# An antibody against FliT, edit by edit

An arginine on a helix of Protein FliT lies where the heavy chain (HC) and light chain (LC) of this antibody Fv meet the target. Every structure and binding effect here, however plausible, is computed rather than measured.

Target: MATLEKQLYDANRAREVLENEVFIQVWADVEQELTKAWQESPARDVEGREKIFLTLQMLRKLHKAIQSTLDSGKLAEKELQHKKTLADRARGIWPQ

Starting design: VH: EVQLVESGGGLVQPGGSLRLSCAASGFKFENIVMNWVRQAPGKGLEWVGFIRTTLLGGTTEYSTSVKGRFTISRDNSKNTLYLQMNSLRAEDTAVYYCARRQSNGSFDFWGQGTLVTVSS VL: DIQMTQSPSSLSASVGDRVTITCRASSSLGPPHWYQQKPGKAPKLLIYDTSNLQSGVPSRFSGSGSGTDYTLTISSLQPEDFATYYCQQHYVDSWTFGQGTKLEIK

Predicted starting complex, target first:
């Protein structure tokens, strides 16, 4: 199990990728290009259309993998905040 | 060139509501995480919250000091960021800045700010 | 929550002096950023990721540090450098500034 601090560090690296302007634009361009190719393909070209669909699925799976690292860090941050709250309550029971 | 212009500040009574706007230009607004940061008179900077890009679900996060009372929204067709402030308190008195966030987590461009005064 | 402590809270210095401002984080989560704010104006990004100068920032500004301890250095203070300086760090869903360091002319 990775430490909460390591999960936060890794999540911030994933967030930097997902928020990068070049990454965002390139992703949108590639997804649009593949979607357009599928839309313009002949309906009878079943093999070609399936290859485009599978390529889109793989692209989206890559995105979800990066997102999963980010989501782990969001959970780790909430856990750290919860631990801080429990520590503060323990001190509040004891005179400060 | 990048411009951020806040508006909607003013005097409001405790318990009242106010909506701030931030007009953005000079960049692809929909691709940028947008933030509100405030500064009470004579005090330091305090992060208020942000709203994510559409790629990240358009979700929001808030500082504990405003969570539940403030709502951030955006209208990408108008390149405008909003801050709805409800149940205002005296400690919410501040200059409110909108700021855009770079992927490294820095705020590389700020508006001029708009003053909100919560007083009876 | 990340807590950032700046030292000193204020200082007086003369033009030409070397000035160092420190920032201490409660945990080691990633490189902080530095901002300059002049009275009546919005903050301006000076340094990102500990040591990288933002475009248009003079080379007399530098940043360093690692772990939880970071510094901003002005190698030869100029009249336009009298301002308040903030460090900034973040978790995934929360952002924090230091309390600020006011740099005044002696």

Numbering is sequential along each chain. Antibody residues and edits carry HC or LC, and all other residues, such as that arginine, R15, belong to FliT. Each mutant is made from, and compared with, the template: the best design so far.

## CDR-H3 and the light chain around R15

Problem: Does HC R101Y strengthen or weaken the complex with FliT?

Solution: It is predicted to weaken it greatly. HC R101, in CDR-H3, forms a salt bridge with E19 despite lying near the like-charged R15. Neutral tyrosine cannot replace that charge pairing, and no reliable complex emerges.

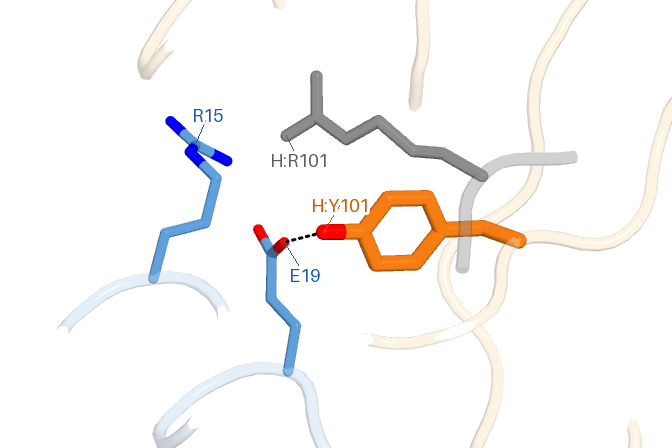
HC R101Y beside R15 and E19, with the old side chain gray, the new one orange and target residues blue. These views use one predicted model apiece and draw its polar contacts as dashes; a bond that most other predictions lack is treated as absent in the text.

Problem: What happens to binding when the antibody carries HC S103P?

Solution: Predicted binding deteriorates. HC S103 rests against E16, E19 and N20, and its backbone hydrogen-bonds to R15. Proline keeps only the E16 and E19 contacts, perhaps because its ring restricts the loop backbone.

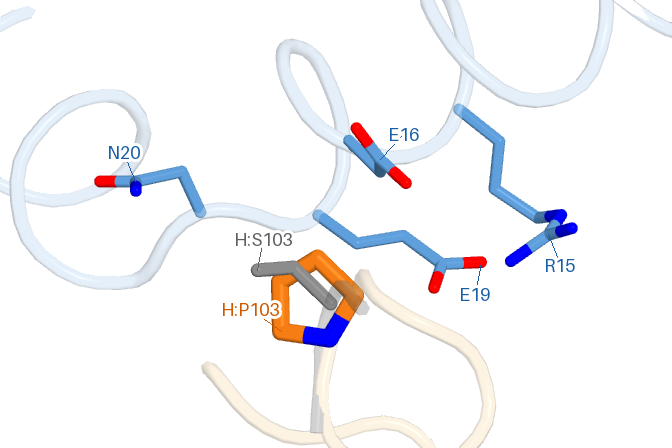
HC S103P with R15, E16, E19 and N20.

Problem: Give a verdict on LC L29V + LC H90T: tighter, looser or the same binding?

Solution: Looser, as modelled. In CDR-L1, valine keeps leucine's contact with L8 and adds a backbone hydrogen bond to N12. In CDR-L3, the shorter threonine loses histidine's hydrogen bond to R15 and only grazes N12 and R15, while LC Y91 leaves E77. Either edit could be responsible.

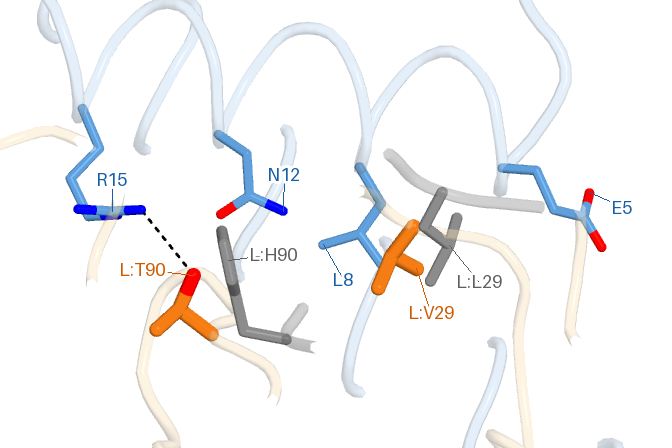
LC L29V + LC H90T with E5, L8, N12 and R15.

Problem: Is the complex stronger or weaker with HC R101T + LC S94V?

Solution: Far weaker, by prediction. Threonine removes the charge facing E19, and valine lacks the hydroxyl of LC S94, which hydrogen-bonds to E77. With no dependable binding geometry, this mutant alone cannot separate the effects.

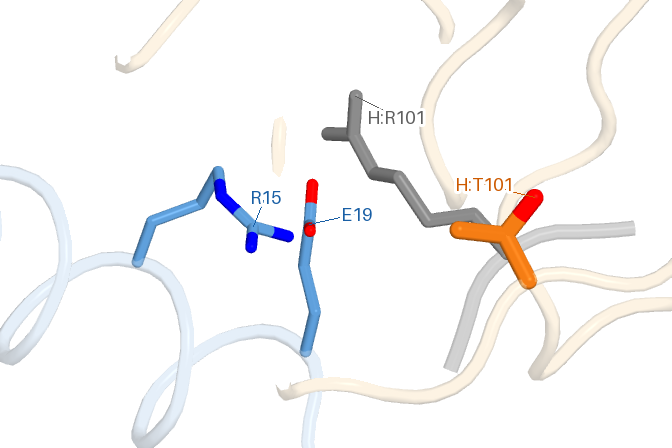
HC R101T with R15 and E19.

Problem: How does binding respond to HC R101T alone?

Solution: Expected binding deteriorates sharply. Again the antibody finds no convincing placement, so this edit suffices to explain the previous result. Since bulky tyrosine and small threonine fare alike, arginine's salt bridge to E19 is probably what matters.

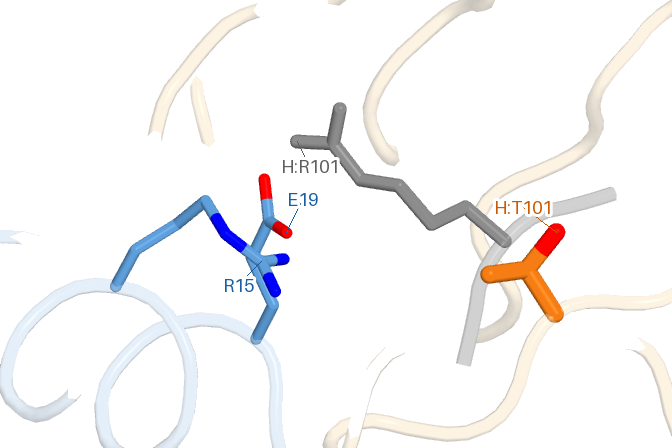
The single edit HC R101T beside R15 and E19.

Problem: Is binding tighter, looser or the same with HC S103H?

Solution: Predicted to be looser. Histidine keeps serine's packing on E16, E19 and N20 but, like proline, loses the backbone bond to R15. LC L29 and LC V92 gain backbone bonds to N12, while LC V92 and LC D93 lose theirs to E77. Small serine may simply let the loop seat better.

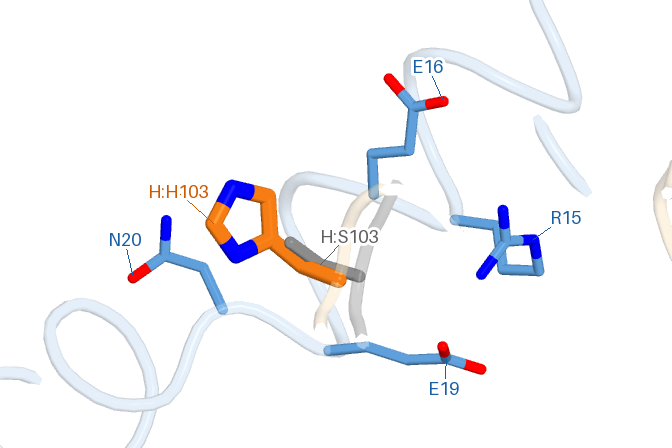
HC S103H with R15, E16, E19 and N20.

Problem: Does HC G105S + LC H90K strengthen or weaken the complex?

Solution: It weakens the modelled complex. Serine hydrogen-bonds to R15, which glycine only brushed. However, lysine replaces histidine's bond to R15 with a positive charge near R13 and R15. HC S103 also loses its R15 bond, and HC I32 leaves E21. Repulsion is a plausible cause, though neither edit is tested alone.

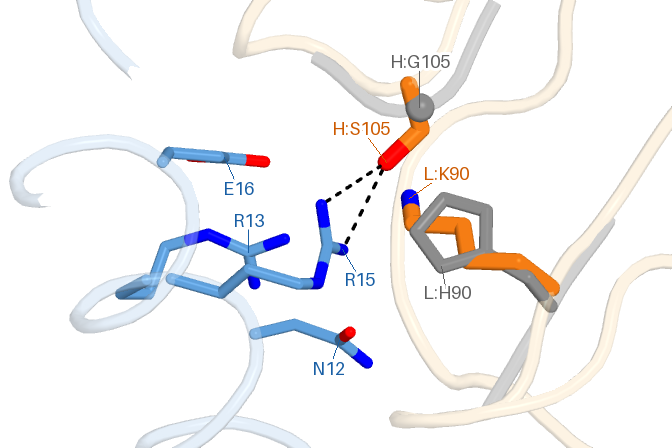
HC G105S + LC H90K with N12, R13, R15 and E16.

## CDR-H2 and CDR-L3, on either side of R15

Problem: What happens to binding with HC L56F?

Solution: Predicted binding improves, and this mutant becomes the template. In CDR-H2, leucine touches L18 and E19, whereas phenylalanine lies against L18, F23, I24, W27 and H63. An aromatic ring plausibly suits this largely nonpolar patch. Salt bridges also appear from HC R52 to E19 and from HC E61 to K74.

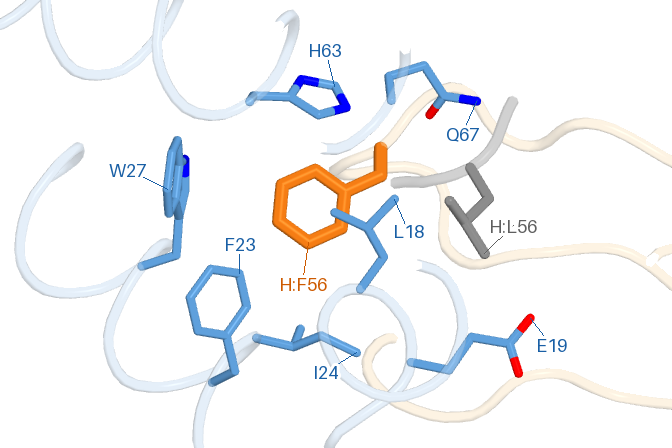
HC L56F with L18, E19, F23, I24, W27, H63 and Q67.

Problem: What is the verdict on LC V92Y + LC W95G: tighter, looser or the same?

Solution: Looser, in the prediction. Tyrosine extends valine's packing on G73 and K74 to L8, N12, L70 and E77, and trades a backbone bond to E77 for bonds to N12, R15 and K74. Glycine removes the tryptophan that lies against R15. Aromatic rings pair well with arginine, so that loss may outweigh the gains, but the edits are not separated.

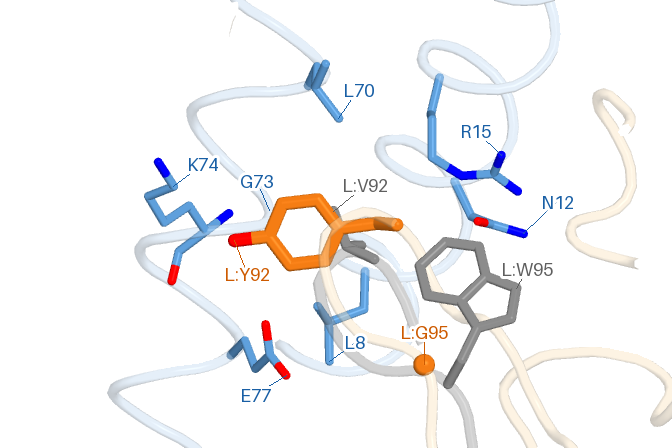
LC V92Y + LC W95G with L8, N12, R15, L70, G73, K74 and E77.

Problem: Does HC F56A + HC S103K make the complex stronger or weaker?

Solution: Much weaker, as computed. Alanine vacates the nonpolar patch and scarcely reaches I24. Lysine gives up serine's contacts with R15, E16 and E19 for a salt bridge to E21. The antibody shifts, and HC K28 and HC N31 lose their hydrogen bonds to Q25. The new charge pair apparently cannot make up for these losses.

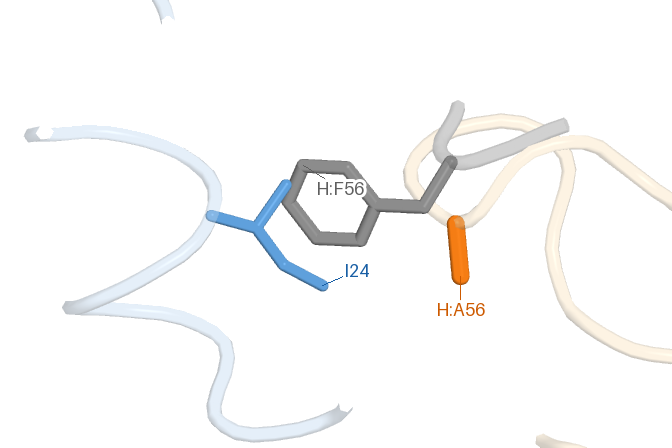
HC F56A near I24, with the old binder laid onto the new pose.

Problem: What becomes of binding with HC F56L + LC Y91L?

Solution: Modelled binding deteriorates. HC L56 retreats from the aromatic patch to L18 and E19, and the salt bridge from HC E61 to K74 disappears. LC L91 still touches E77, as tyrosine did. The result fits the earlier gain from phenylalanine, although the LC edit may contribute.

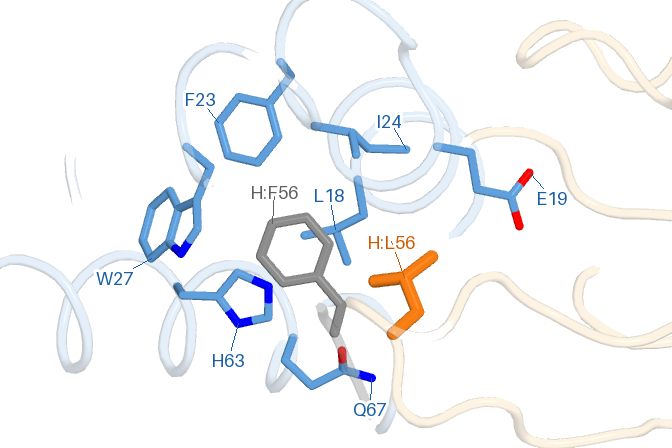
HC F56L with L18, E19, F23, I24, W27, H63 and Q67.

Problem: Give a verdict on HC I32F + LC D93T: tighter, looser or the same?

Solution: Tighter by prediction, and both edits enter the template. In CDR-H1, phenylalanine packs against E21 as isoleucine did. Threonine keeps aspartate's K74 contact and backbone bond to E77, but replaces a negative charge near E77 with another hydrogen bond to it. Relief of repulsion is a reasonable explanation, though neither edit is isolated. LC Y91 gains L80, while HC R52 loses its bridge to E19 and LC H90 its bond to R15.

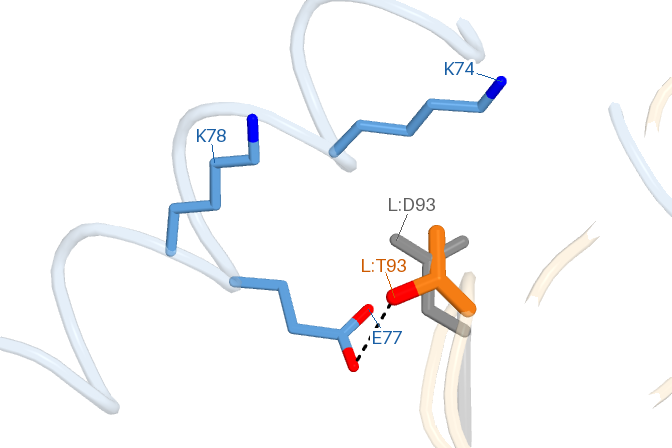
LC D93T with K74, E77 and K78.

## The loops along the stretch from L8 to W27

Problem: Does HC V33I + HC G105L strengthen or weaken the complex?

Solution: It is expected to weaken it severely. HC V33 sits against E19, and HC G105 just reaches R15. Both edits add bulk near these central residues, so crowding is possible, but there is no trustworthy model of the complex to show it.

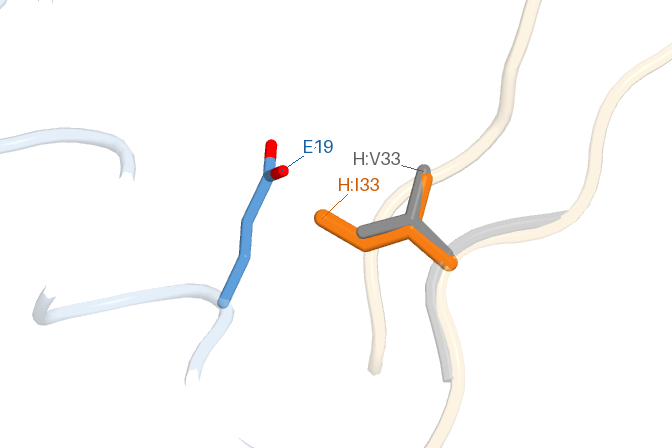
HC V33I near E19, with the mutant laid onto the template's pose.

Problem: What happens to binding when the antibody carries LC G30T?

Solution: Predicted binding stays about level, so the template is unchanged. Glycine has no steady target contact, and threonine merely skims N12. LC H90 regains its bond to R15, while LC Y91 leaves L80 and LC V92 leaves A11. This CDR-L1 position seems peripheral.

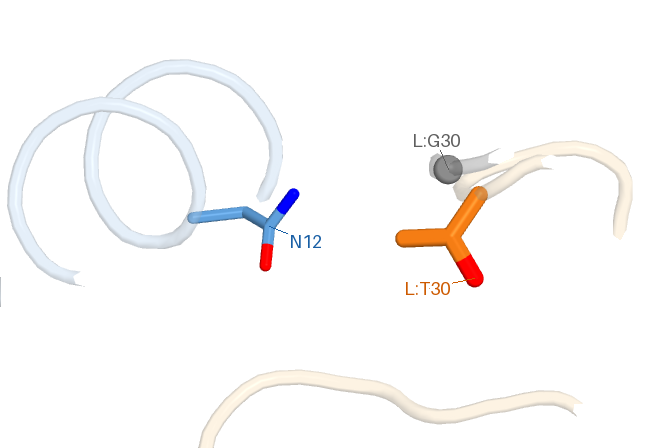
LC G30T near N12.

Problem: Is binding tighter, looser or the same with HC F56L alone?

Solution: About the same, as modelled, and the template keeps phenylalanine. Leucine again touches only L18 and E19, but HC L55 now reaches F23 and makes a backbone bond to H63, and HC T53 meets I24. These neighbours may compensate, so the ring's earlier advantage appears to depend on context.

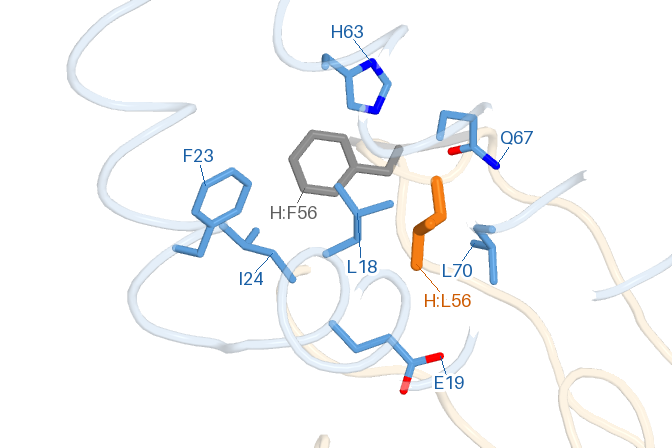
HC F56L with L18, E19, F23, I24, H63, Q67 and L70.

Problem: Does HC L55F + HC F56L strengthen or weaken the complex?

Solution: It strengthens the predicted complex, and this mutant becomes the template. HC L55 touches I24, W27 and A28, whereas HC F55 covers L18, F23, I24, W27 and H63, with a backbone bond to H63. HC L56 returns to L18 and E19. Because HC F56L alone changes little, the gain points to HC L55F: the ring seems to serve the patch better from here, with leucine beside it.

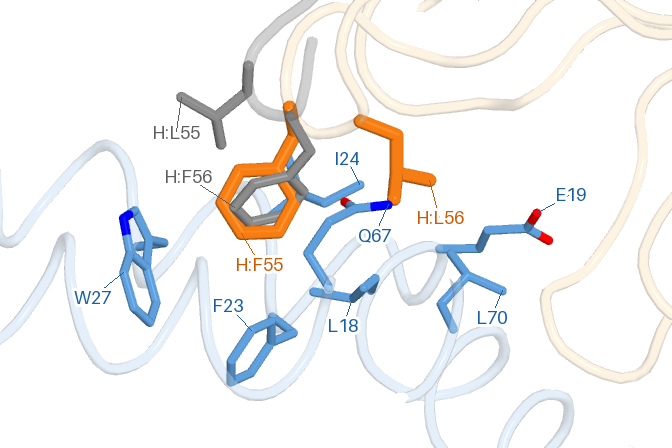
HC L55F + HC F56L with L18, E19, F23, I24, W27, Q67 and L70.

Problem: How does binding respond to HC N104L + LC L29I?

Solution: Computed binding deteriorates greatly. HC N104 lightly touches R15 and E16, and LC L29 rests on L8. The edits put a nonpolar group near charged residues and alter the branching beside L8, but the mutant has no credible placement, and the contacts do not reveal the cause.

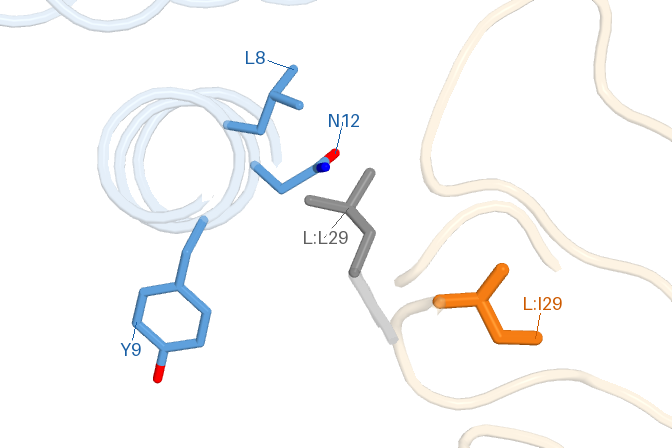
LC L29I near L8, Y9 and N12, with the mutant laid onto the template's pose.

## The whole interface

The best design carries HC I32F + HC L55F + LC D93T, with HC L56 restored. Its interface is confidently modelled, and it is predicted to bind far better than the starting design.

Final design: VH: EVQLVESGGGLVQPGGSLRLSCAASGFKFENFVMNWVRQAPGKGLEWVGFIRTTFLGGTTEYSTSVKGRFTISRDNSKNTLYLQMNSLRAEDTAVYYCARRQSNGSFDFWGQGTLVTVSS VL: DIQMTQSPSSLSASVGDRVTITCRASSSLGPPHWYQQKPGKAPKLLIYDTSNLQSGVPSRFSGSGSGTDYTLTISSLQPEDFATYYCQQHYVTSWTFGQGTKLEIK

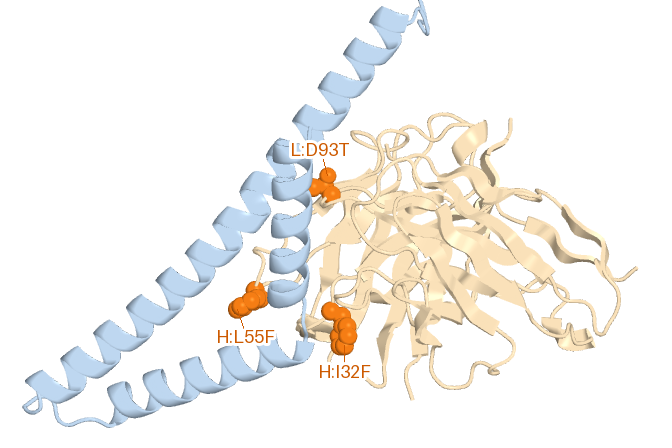
The final complex, with FliT pale blue, the antibody pale orange and side chains that differ from the start as orange spheres.

At the centre, the predictions favor HC R101 for its salt bridge to E19, and small HC S103 for its backbone bond to R15. On the patch formed by L18, F23, I24, W27 and H63, they favor an aromatic ring, best supplied by HC F55 next to HC L56.

Evidence from paired edits is less certain. It favors neutral hydrogen-bonding side chains facing E77, as at LC T93 and LC S94, and keeping LC W95 against R15. HC F32 against E21 is compatible with the improved prediction, though its own contribution is unknown.

The predictions argue against removing the charge at HC 101 or replacing HC S103 with proline or larger residues. More tentatively, they discourage lysine at LC 90, a negative charge beside E77, alanine at HC 56, and added nonpolar bulk at HC 33, HC 104 or HC 105.